The target is inorganic diphosphatase from Poribacteria bacterium.

Target sequence: MNLLEVPIGRHAPGVINVVIEIPRGSKKRYQYNPQRHSFEVEYRFSISMPTEYGWIPETLSVDNEPLDAMVITKHLMQPGYVCEVRPIGTLKRKDKDHKVICVALNDDKCRHIQDTSDLDAKMLKKMTNFFEPYFELNGWLTVDETYELIRESYARYMANQKGAQNAVNNN

Starting binder sequence: MKEVRISLKKEGDEELLTIAVIKNGGRAAAILMFKANKEKVVKRAVKKMPNLTPEQEQQLKDLKDGESITLKAELK

The predicted pose of the binder on its target:
């Protein structure tokens, strides 16, 4: 199964799918290779991944890569697992490679979390400490701003699919 | 911009390229580690630092076993 073809989810943006690429605790930067149907180590971090981490299918950000997500949950996952999530905000990076923050839909410990202000300080620090040595952070998006980011990225993805389809038809 | 030290070390048939982010006081705050052939680790390192000048890219290509360079880079 080609994991790039997983749908975004029928209740987007409020309930979406994330394909897990790097499990919580990993120091291996896995990258999906769709031609080989495998997750391959591209490089390693010195700092462990603080959450489950992956991409939101059927999205394109401004860098022509899928929008990335961090998934807060008690469950441990594996590369390739498709997780239903609720977006709760976005960690902004100055280079525009923003990280959508989500909670797993069916994790009862996350039921009360509606936005990033509901996260405890330890979890917030863990997430920012992972990125700060490598990247410049630029604050947070609200839930509503996060929904708009997801909608824009979905629309960009769909427009790109139409452009590719039109090019094939005109040849 | 971050101050980074980029090092190359031969490990068997492969090269280990490290990018160490240096904080005030000279200690590494975080490290990225690439292990593959020379051409691949350099290509991946250049991708991680999209703001390098052509001269800086050539410095990476010219790194030898046991050598390091320090430069300012943005990481992506």
């Amino acid at each position: 199964m080609n994991l790039l073809e997983v749908p975004i989810g029928r209740h987007a943006p409020g309930v979406i799918n994330v394909v897990i690429e790097i499990p919580r605790g990993s120091k291996k930067r896995y990258q999906y290779n769709p031609q080989r149907h495998s997750f391959e180590v591209e490089y390693r971090f010195s700092i462990s991944m603080p959450t489950e981490y992956g991409w939101i299918p059927e999205t394109l950000s401004v860098d022509n890569e899928p929008l990335d997500a961090m998934v807060i949950t008690k469950h441990l996952m594996q590369p390739g697992y498709v997780c239903e999530v609720r977006p709760i905000g976005t960690l902004k990076r100055k280079d525009k490679d923003h990280k959508v923050i989500c909670v797993a839909l069916n994790d009862d410990k996350c039921r009360h979390i509606q936005d990033t202000s509901d996260l405890d300080a330890k979890m917030l620090k863990k997430m920012t400490n992972f990125f700060e040595p490598y990247f410049e952070l630029n604050g947070w998006l609200t839930v509503d701003e996060t929904y708009e980011l997801i909608r824009e990225s979905y629309a960009r993805y769909m427009a790109n699919q139409k452009g590719a389809q039109n090019a094939v038809n005109n040849n | 911009m971050k101050e980074v030290r980029i090092s190359l070390k031969k490990e068997g048939d492969e090269e280990l390229l490290t990018i160490a982010v240096i904080k005030n006081g000279g200690r590494a705050a975080a490290i990225l580690m690439f292990k593959a052939n020379k051409e691949k680790v350099v290509k991946r390192a250049v991708k991680k630092m999209p703001n390098l000048t052509p001269e800086q890219e050539q410095q990476l290509k010219d790194l030898k076993d046991g050598e390091s360079i320090t430069l300012k880079a943005e990481l992506k």

All structures and changes in binding described here are predicted, not measured.

## Candidate 1: L75F

With L75F present, the binder's hold on the target is predicted to loosen sharply. Binder loop residue L75 rests against target Y134. Phenylalanine keeps the position hydrophobic, yet the variant has no reliable pose, so the contacts cannot explain the loss. The starting binder remains the working design.

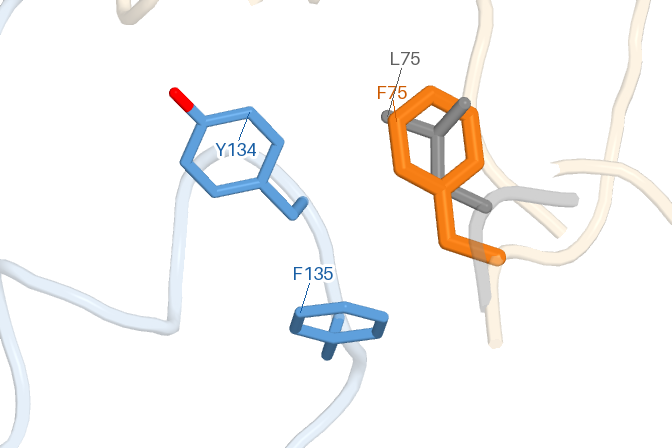
L75F beside target Y134 and F135, with the old side chain gray, the new one orange and target residues blue. In every panel, a dashed line is a polar contact in that particular model; the text follows the consensus of the predictions, so the two can differ.

## Candidate 2: K2R+L75F

The K2R+L75F variant gains a great deal of predicted affinity. In the binder's first strand, K2 hydrogen-bonds to the backbone of target E132 and P133 and lies against P133 and F135. R2 gives up that packing but adds a bond to the F135 backbone, plausibly because its guanidinium group offers more donors. F75 now meets both target Y134 and F135.

Elsewhere, binder V21 gains contact with target Y134 and binder L32 with target F45, while binder I31 loses its backbone bond to Y134. Comparison with candidate 1 shows that R2 makes the difference when F75 is present, although K2R is untested alone. Both replacements enter the working design.

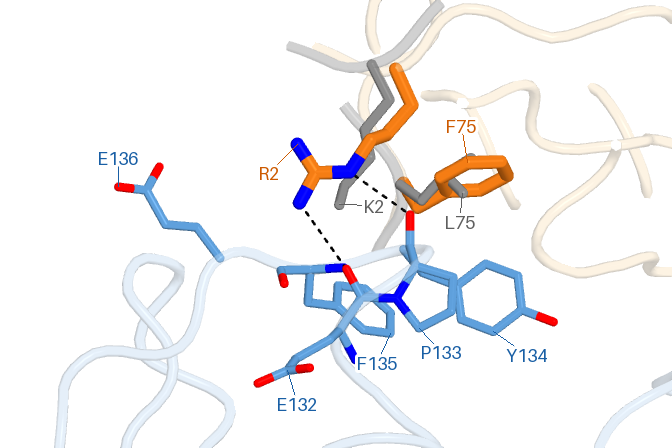
K2R+L75F with target E132 through E136.

## Candidate 3: R44H

The binder with R44H is a far weaker predicted hit than the working design. Binder R44 extends from the first helix to hydrogen-bond with the backbone of target E42. Histidine may be too short to do so, though the variant yields no dependable pose to check. R44 stays.

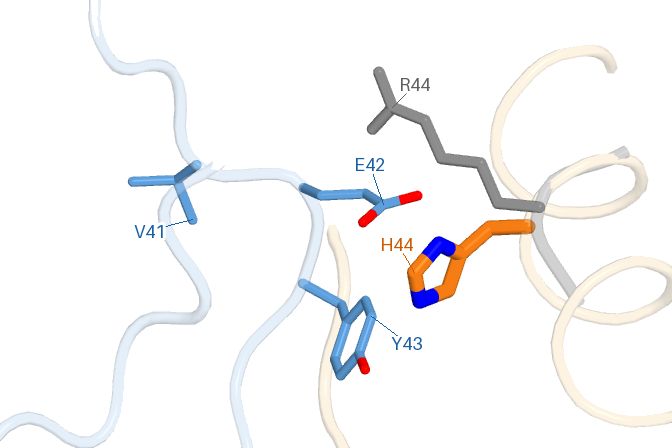
R44H, laid onto the working design's pose, with target V41, E42 and Y43.

## Candidate 4: A30Y+I31M

In the A30Y+I31M variant, the modelled hold on the target is much weaker. Both positions lie in the binder's third strand, where A30 nestles against target P133 and Y134, and I31 bonds through its backbone to target S46. Tyrosine could crowd the space alanine fills, but the complex is too uncertain to blame either replacement. Neither is kept.

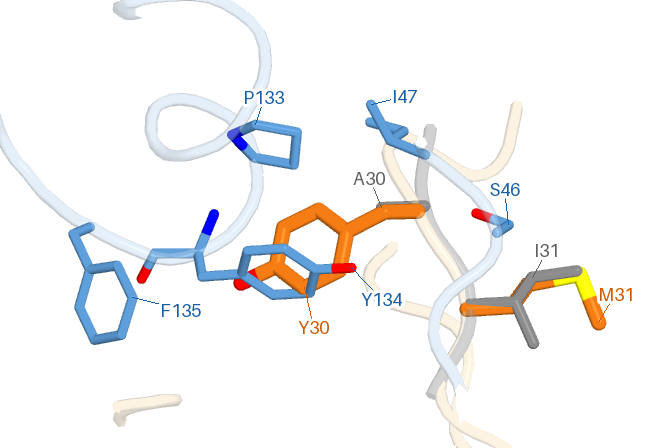
A30Y+I31M, laid onto the working design's pose, with target S46, I47, P133, Y134 and F135.

## Candidate 5: L32F+F75Y

Predicted affinity for L32F+F75Y goes down steeply. Binder L32, in the third strand, sits among target Y43, F45 and Y134, and binder F75 covers Y134 and F135. Both replacements add bulk against this aromatic surface, and the variant finds no convincing pose. The pair is dropped.

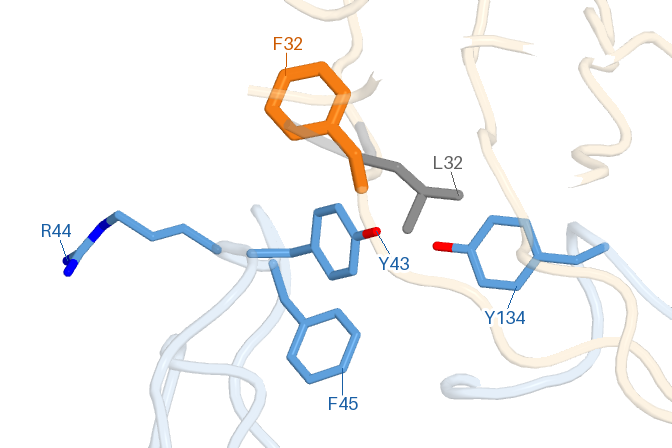
L32F with target Y43, R44, F45 and Y134.

## Candidate 6: A30V+L32H

With A30V+L32H, the binder's hold is expected to loosen greatly. Valine adds branching where binder A30 meets target P133 and Y134, and histidine puts a polar ring into L32's hydrophobic surroundings. Either could disturb the fit, but no trustworthy pose shows how. The working design stands.

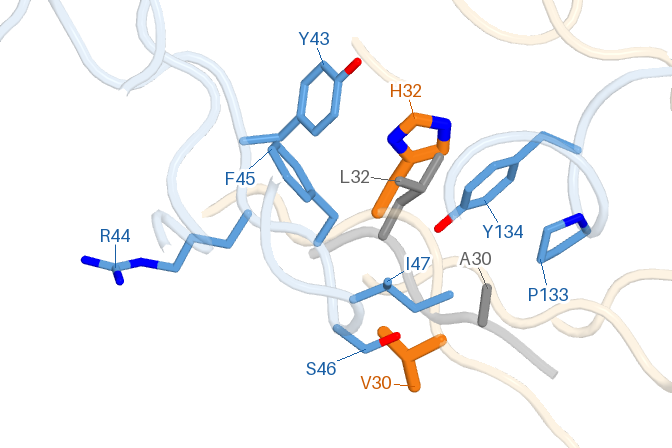
A30V+L32H, laid onto the working design's pose, with target Y43 through I47, P133 and Y134.

## Candidate 7: L32F+R44K

The L32F+R44K variant loses much of its predicted affinity. Phenylalanine may fit the target's aromatic cluster less well than binder L32 does. Lysine retains the charge of binder R44 but may not reproduce its bond to the target E42 backbone. The pose is unresolved and the effects cannot be separated, so both are set aside.

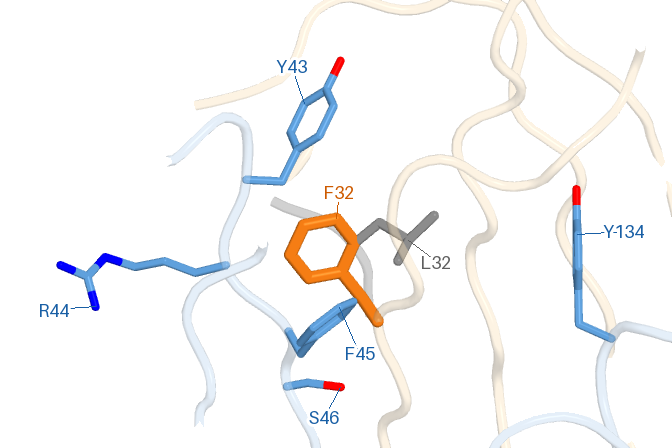
L32F with target Y43 through S46 and Y134.

## Candidate 8: M33D

The binder with M33D is a stronger predicted hit than the working design. In the third strand, M33 pairs backbone to backbone with target R44 and leans on target R44 and F45. D33 retains the pairing and sheds the side-chain contacts. A negative charge near that arginine could help, but no salt bridge appears, and the contacts leave the gain unexplained. M33D is carried forward.

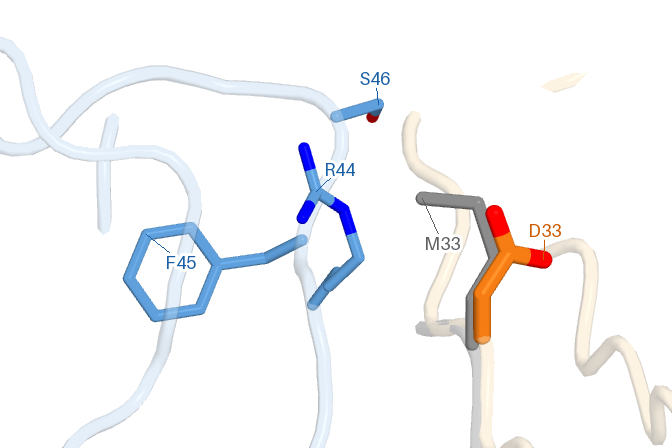
M33D with target R44, F45 and S46.

## Candidate 9: V21A+A29R

In the V21A+A29R variant, the computed hold on the target is far weaker. V21, in the binder's second strand, lies against target Y134, whereas A21 only grazes P133. Binder position 29 merely brushes target I47 and P133 as either alanine or arginine. Binder R2 gains packing with P133, and binder I31 recovers its bond to Y134. Reduced hydrophobic cover of Y134 is a plausible cost, but A29R may also contribute. Neither replacement is retained.

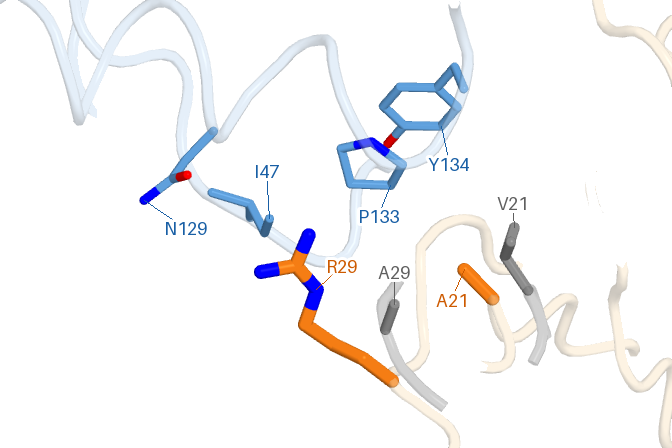
V21A+A29R with target I47, N129, P133 and Y134.

## Candidate 10: F75Y

Predicted affinity for F75Y falls sharply. The only addition is a hydroxyl on the binder ring that meets target Y134 and F135, yet no credible pose remains. That spot may lack room or a hydrogen-bond partner for it. This replacement could by itself account for candidate 5, so that result says little about L32F. F75 stays.

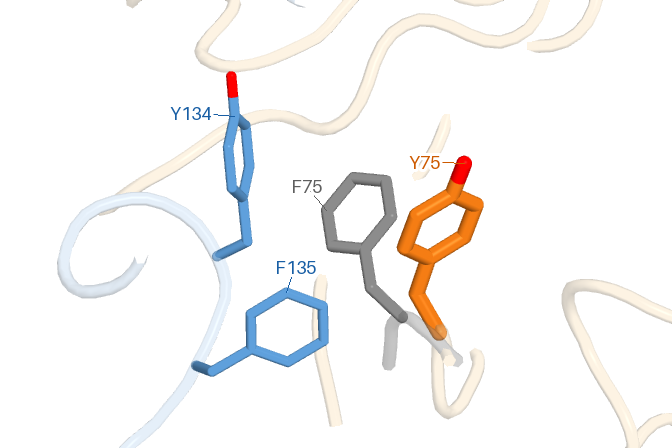
F75Y with target Y134 and F135.

## Candidate 11: D33E+F34Y

With D33E+F34Y, the binder's predicted hold stays about the same. Binder E33 preserves the backbone pairing with target R44, and neighboring Y34 lies against target Y43 as F34 does. Binder K48, in the first helix, stops packing against Y43. The conservative pair seems tolerated but is not adopted.

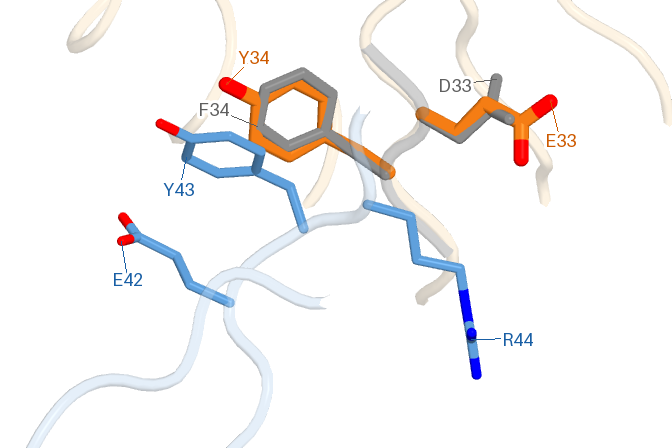
D33E+F34Y with target E42, Y43 and R44.

## Candidate 12: F34K+F75W

The F34K+F75W variant suffers a large loss of predicted affinity. Lysine replaces the binder ring that meets target Y43 with a charged chain, while tryptophan enlarges the one against target Y134 and F135. Either could spoil the packing, and the modelled complex is too doubtful to say which. Both are discarded.

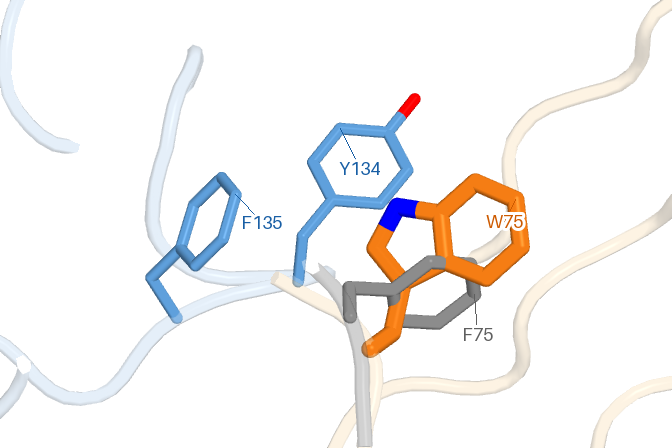
F75W, laid onto the working design's pose, with target Y134 and F135.

## Candidate 13: D33W

The binder with D33W is a predicted hit comparable to the working design. W33 keeps the backbone pairing with target R44 and spreads over target R44, F45 and S46, to no net benefit. Since a large neutral ring does as well as aspartate, negative charge appears unnecessary here. D33 remains.

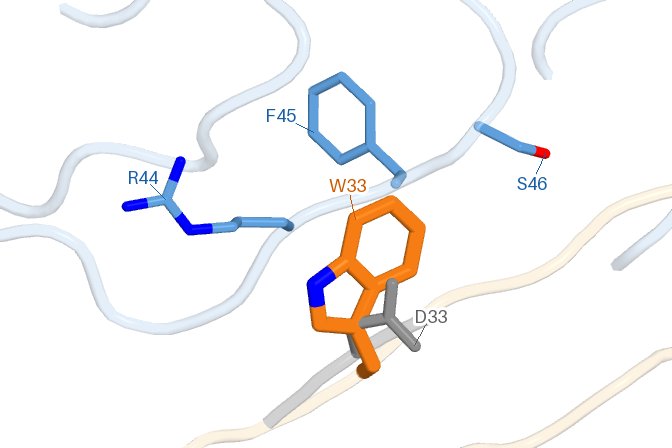
D33W with target R44, F45 and S46.

## Candidate 14: A28V+I31S

In the A28V+I31S variant, the predicted hold on the target is stronger. Binder position 28, in the third strand, makes no lasting target contact before or after. S31 keeps the bonds I31 makes to target S46 and restores the backbone bond to target Y134, while binder A30 gains contact with target I47. The strand may seat more closely, but neither replacement can be credited alone. Both join the working design.

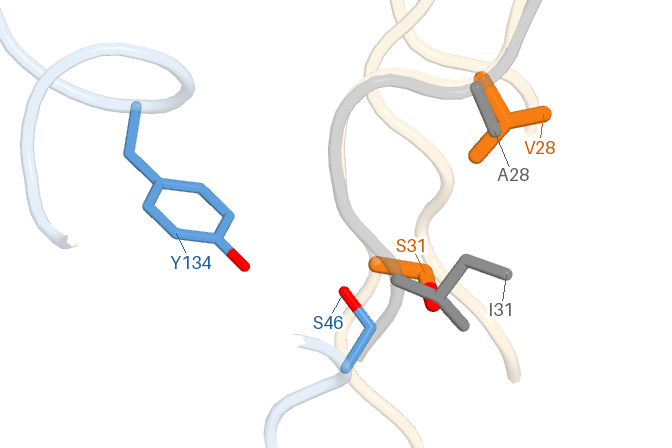
A28V+I31S with target S46 and Y134.

## Candidate 15: R44A+F75G

Predicted affinity for R44A+F75G drops a long way. Binder A44 cannot make arginine's bond to the target E42 backbone, and G75 has no side chain to lay against target Y134 and F135. Neither holds a stable target contact, the binder shifts position, and its K48 loses the hydrogen bond to target Y43. Removing two anchors together probably explains the loss. The working design is unchanged.

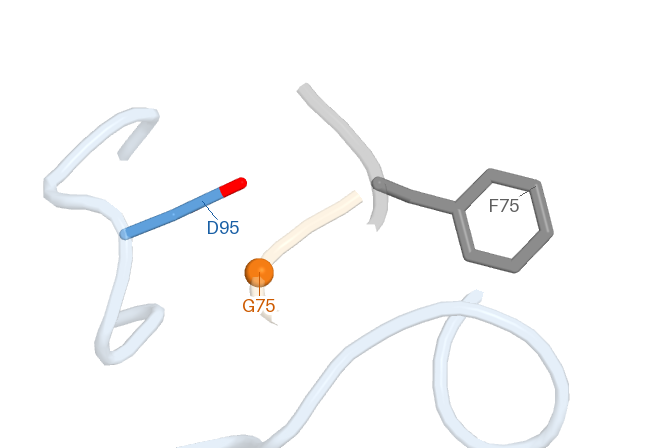
F75G near target D95, with the earlier binder laid onto the new pose.

## The best design and what the target favors

Candidate 14 is the best design, carrying K2R+A28V+I31S+M33D+L75F. It is predicted to bind far better than the starting binder, with a confidently modelled interface.

Its sequence: MREVRISLKKEGDEELLTIAVIKNGGRVAASLDFKANKEKVVKRAVKKMPNLTPEQEQQLKDLKDGESITLKAEFK

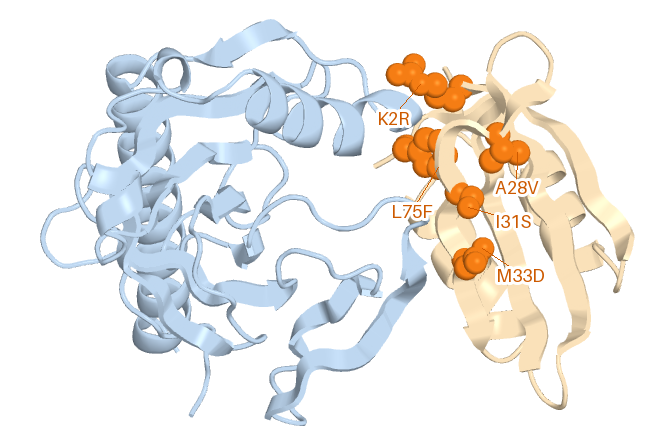
The final complex, with the target pale blue, the binder pale orange and side chains that differ from the start as orange spheres.

The predictions favor a binder strand that pairs with the backbone of target R44 and S46 through binder positions 33 and 31. Position 33 accepts varied side chains: aspartate improves on methionine, and tryptophan does about as well as aspartate. Serine at 31 is favored in combination with V28.

Next to that strand, the target's Y43, F45, Y134 and F135 call for closely fitted hydrophobic cover. The favored binder residues are valine at 21, a small alanine at 30, leucine at 32, an aromatic ring at 34 and phenylalanine at 75, the last only in the company of R2. Long, basic side chains supply the polar anchors: binder R2 to the backbone of target E132, P133 and F135, binder R44 to the backbone of target E42, and binder K48 to target Y43.

The clearest replacements to avoid are R44H, F75Y, and L75F without K2R, each predicted to be very costly alone. Larger residues at binder 30, phenylalanine or histidine at 32, alanine at 21, arginine at 29, lysine at 34, lysine or alanine at 44, and tryptophan or glycine at 75 also warrant caution, though the evidence against them comes only from paired replacements.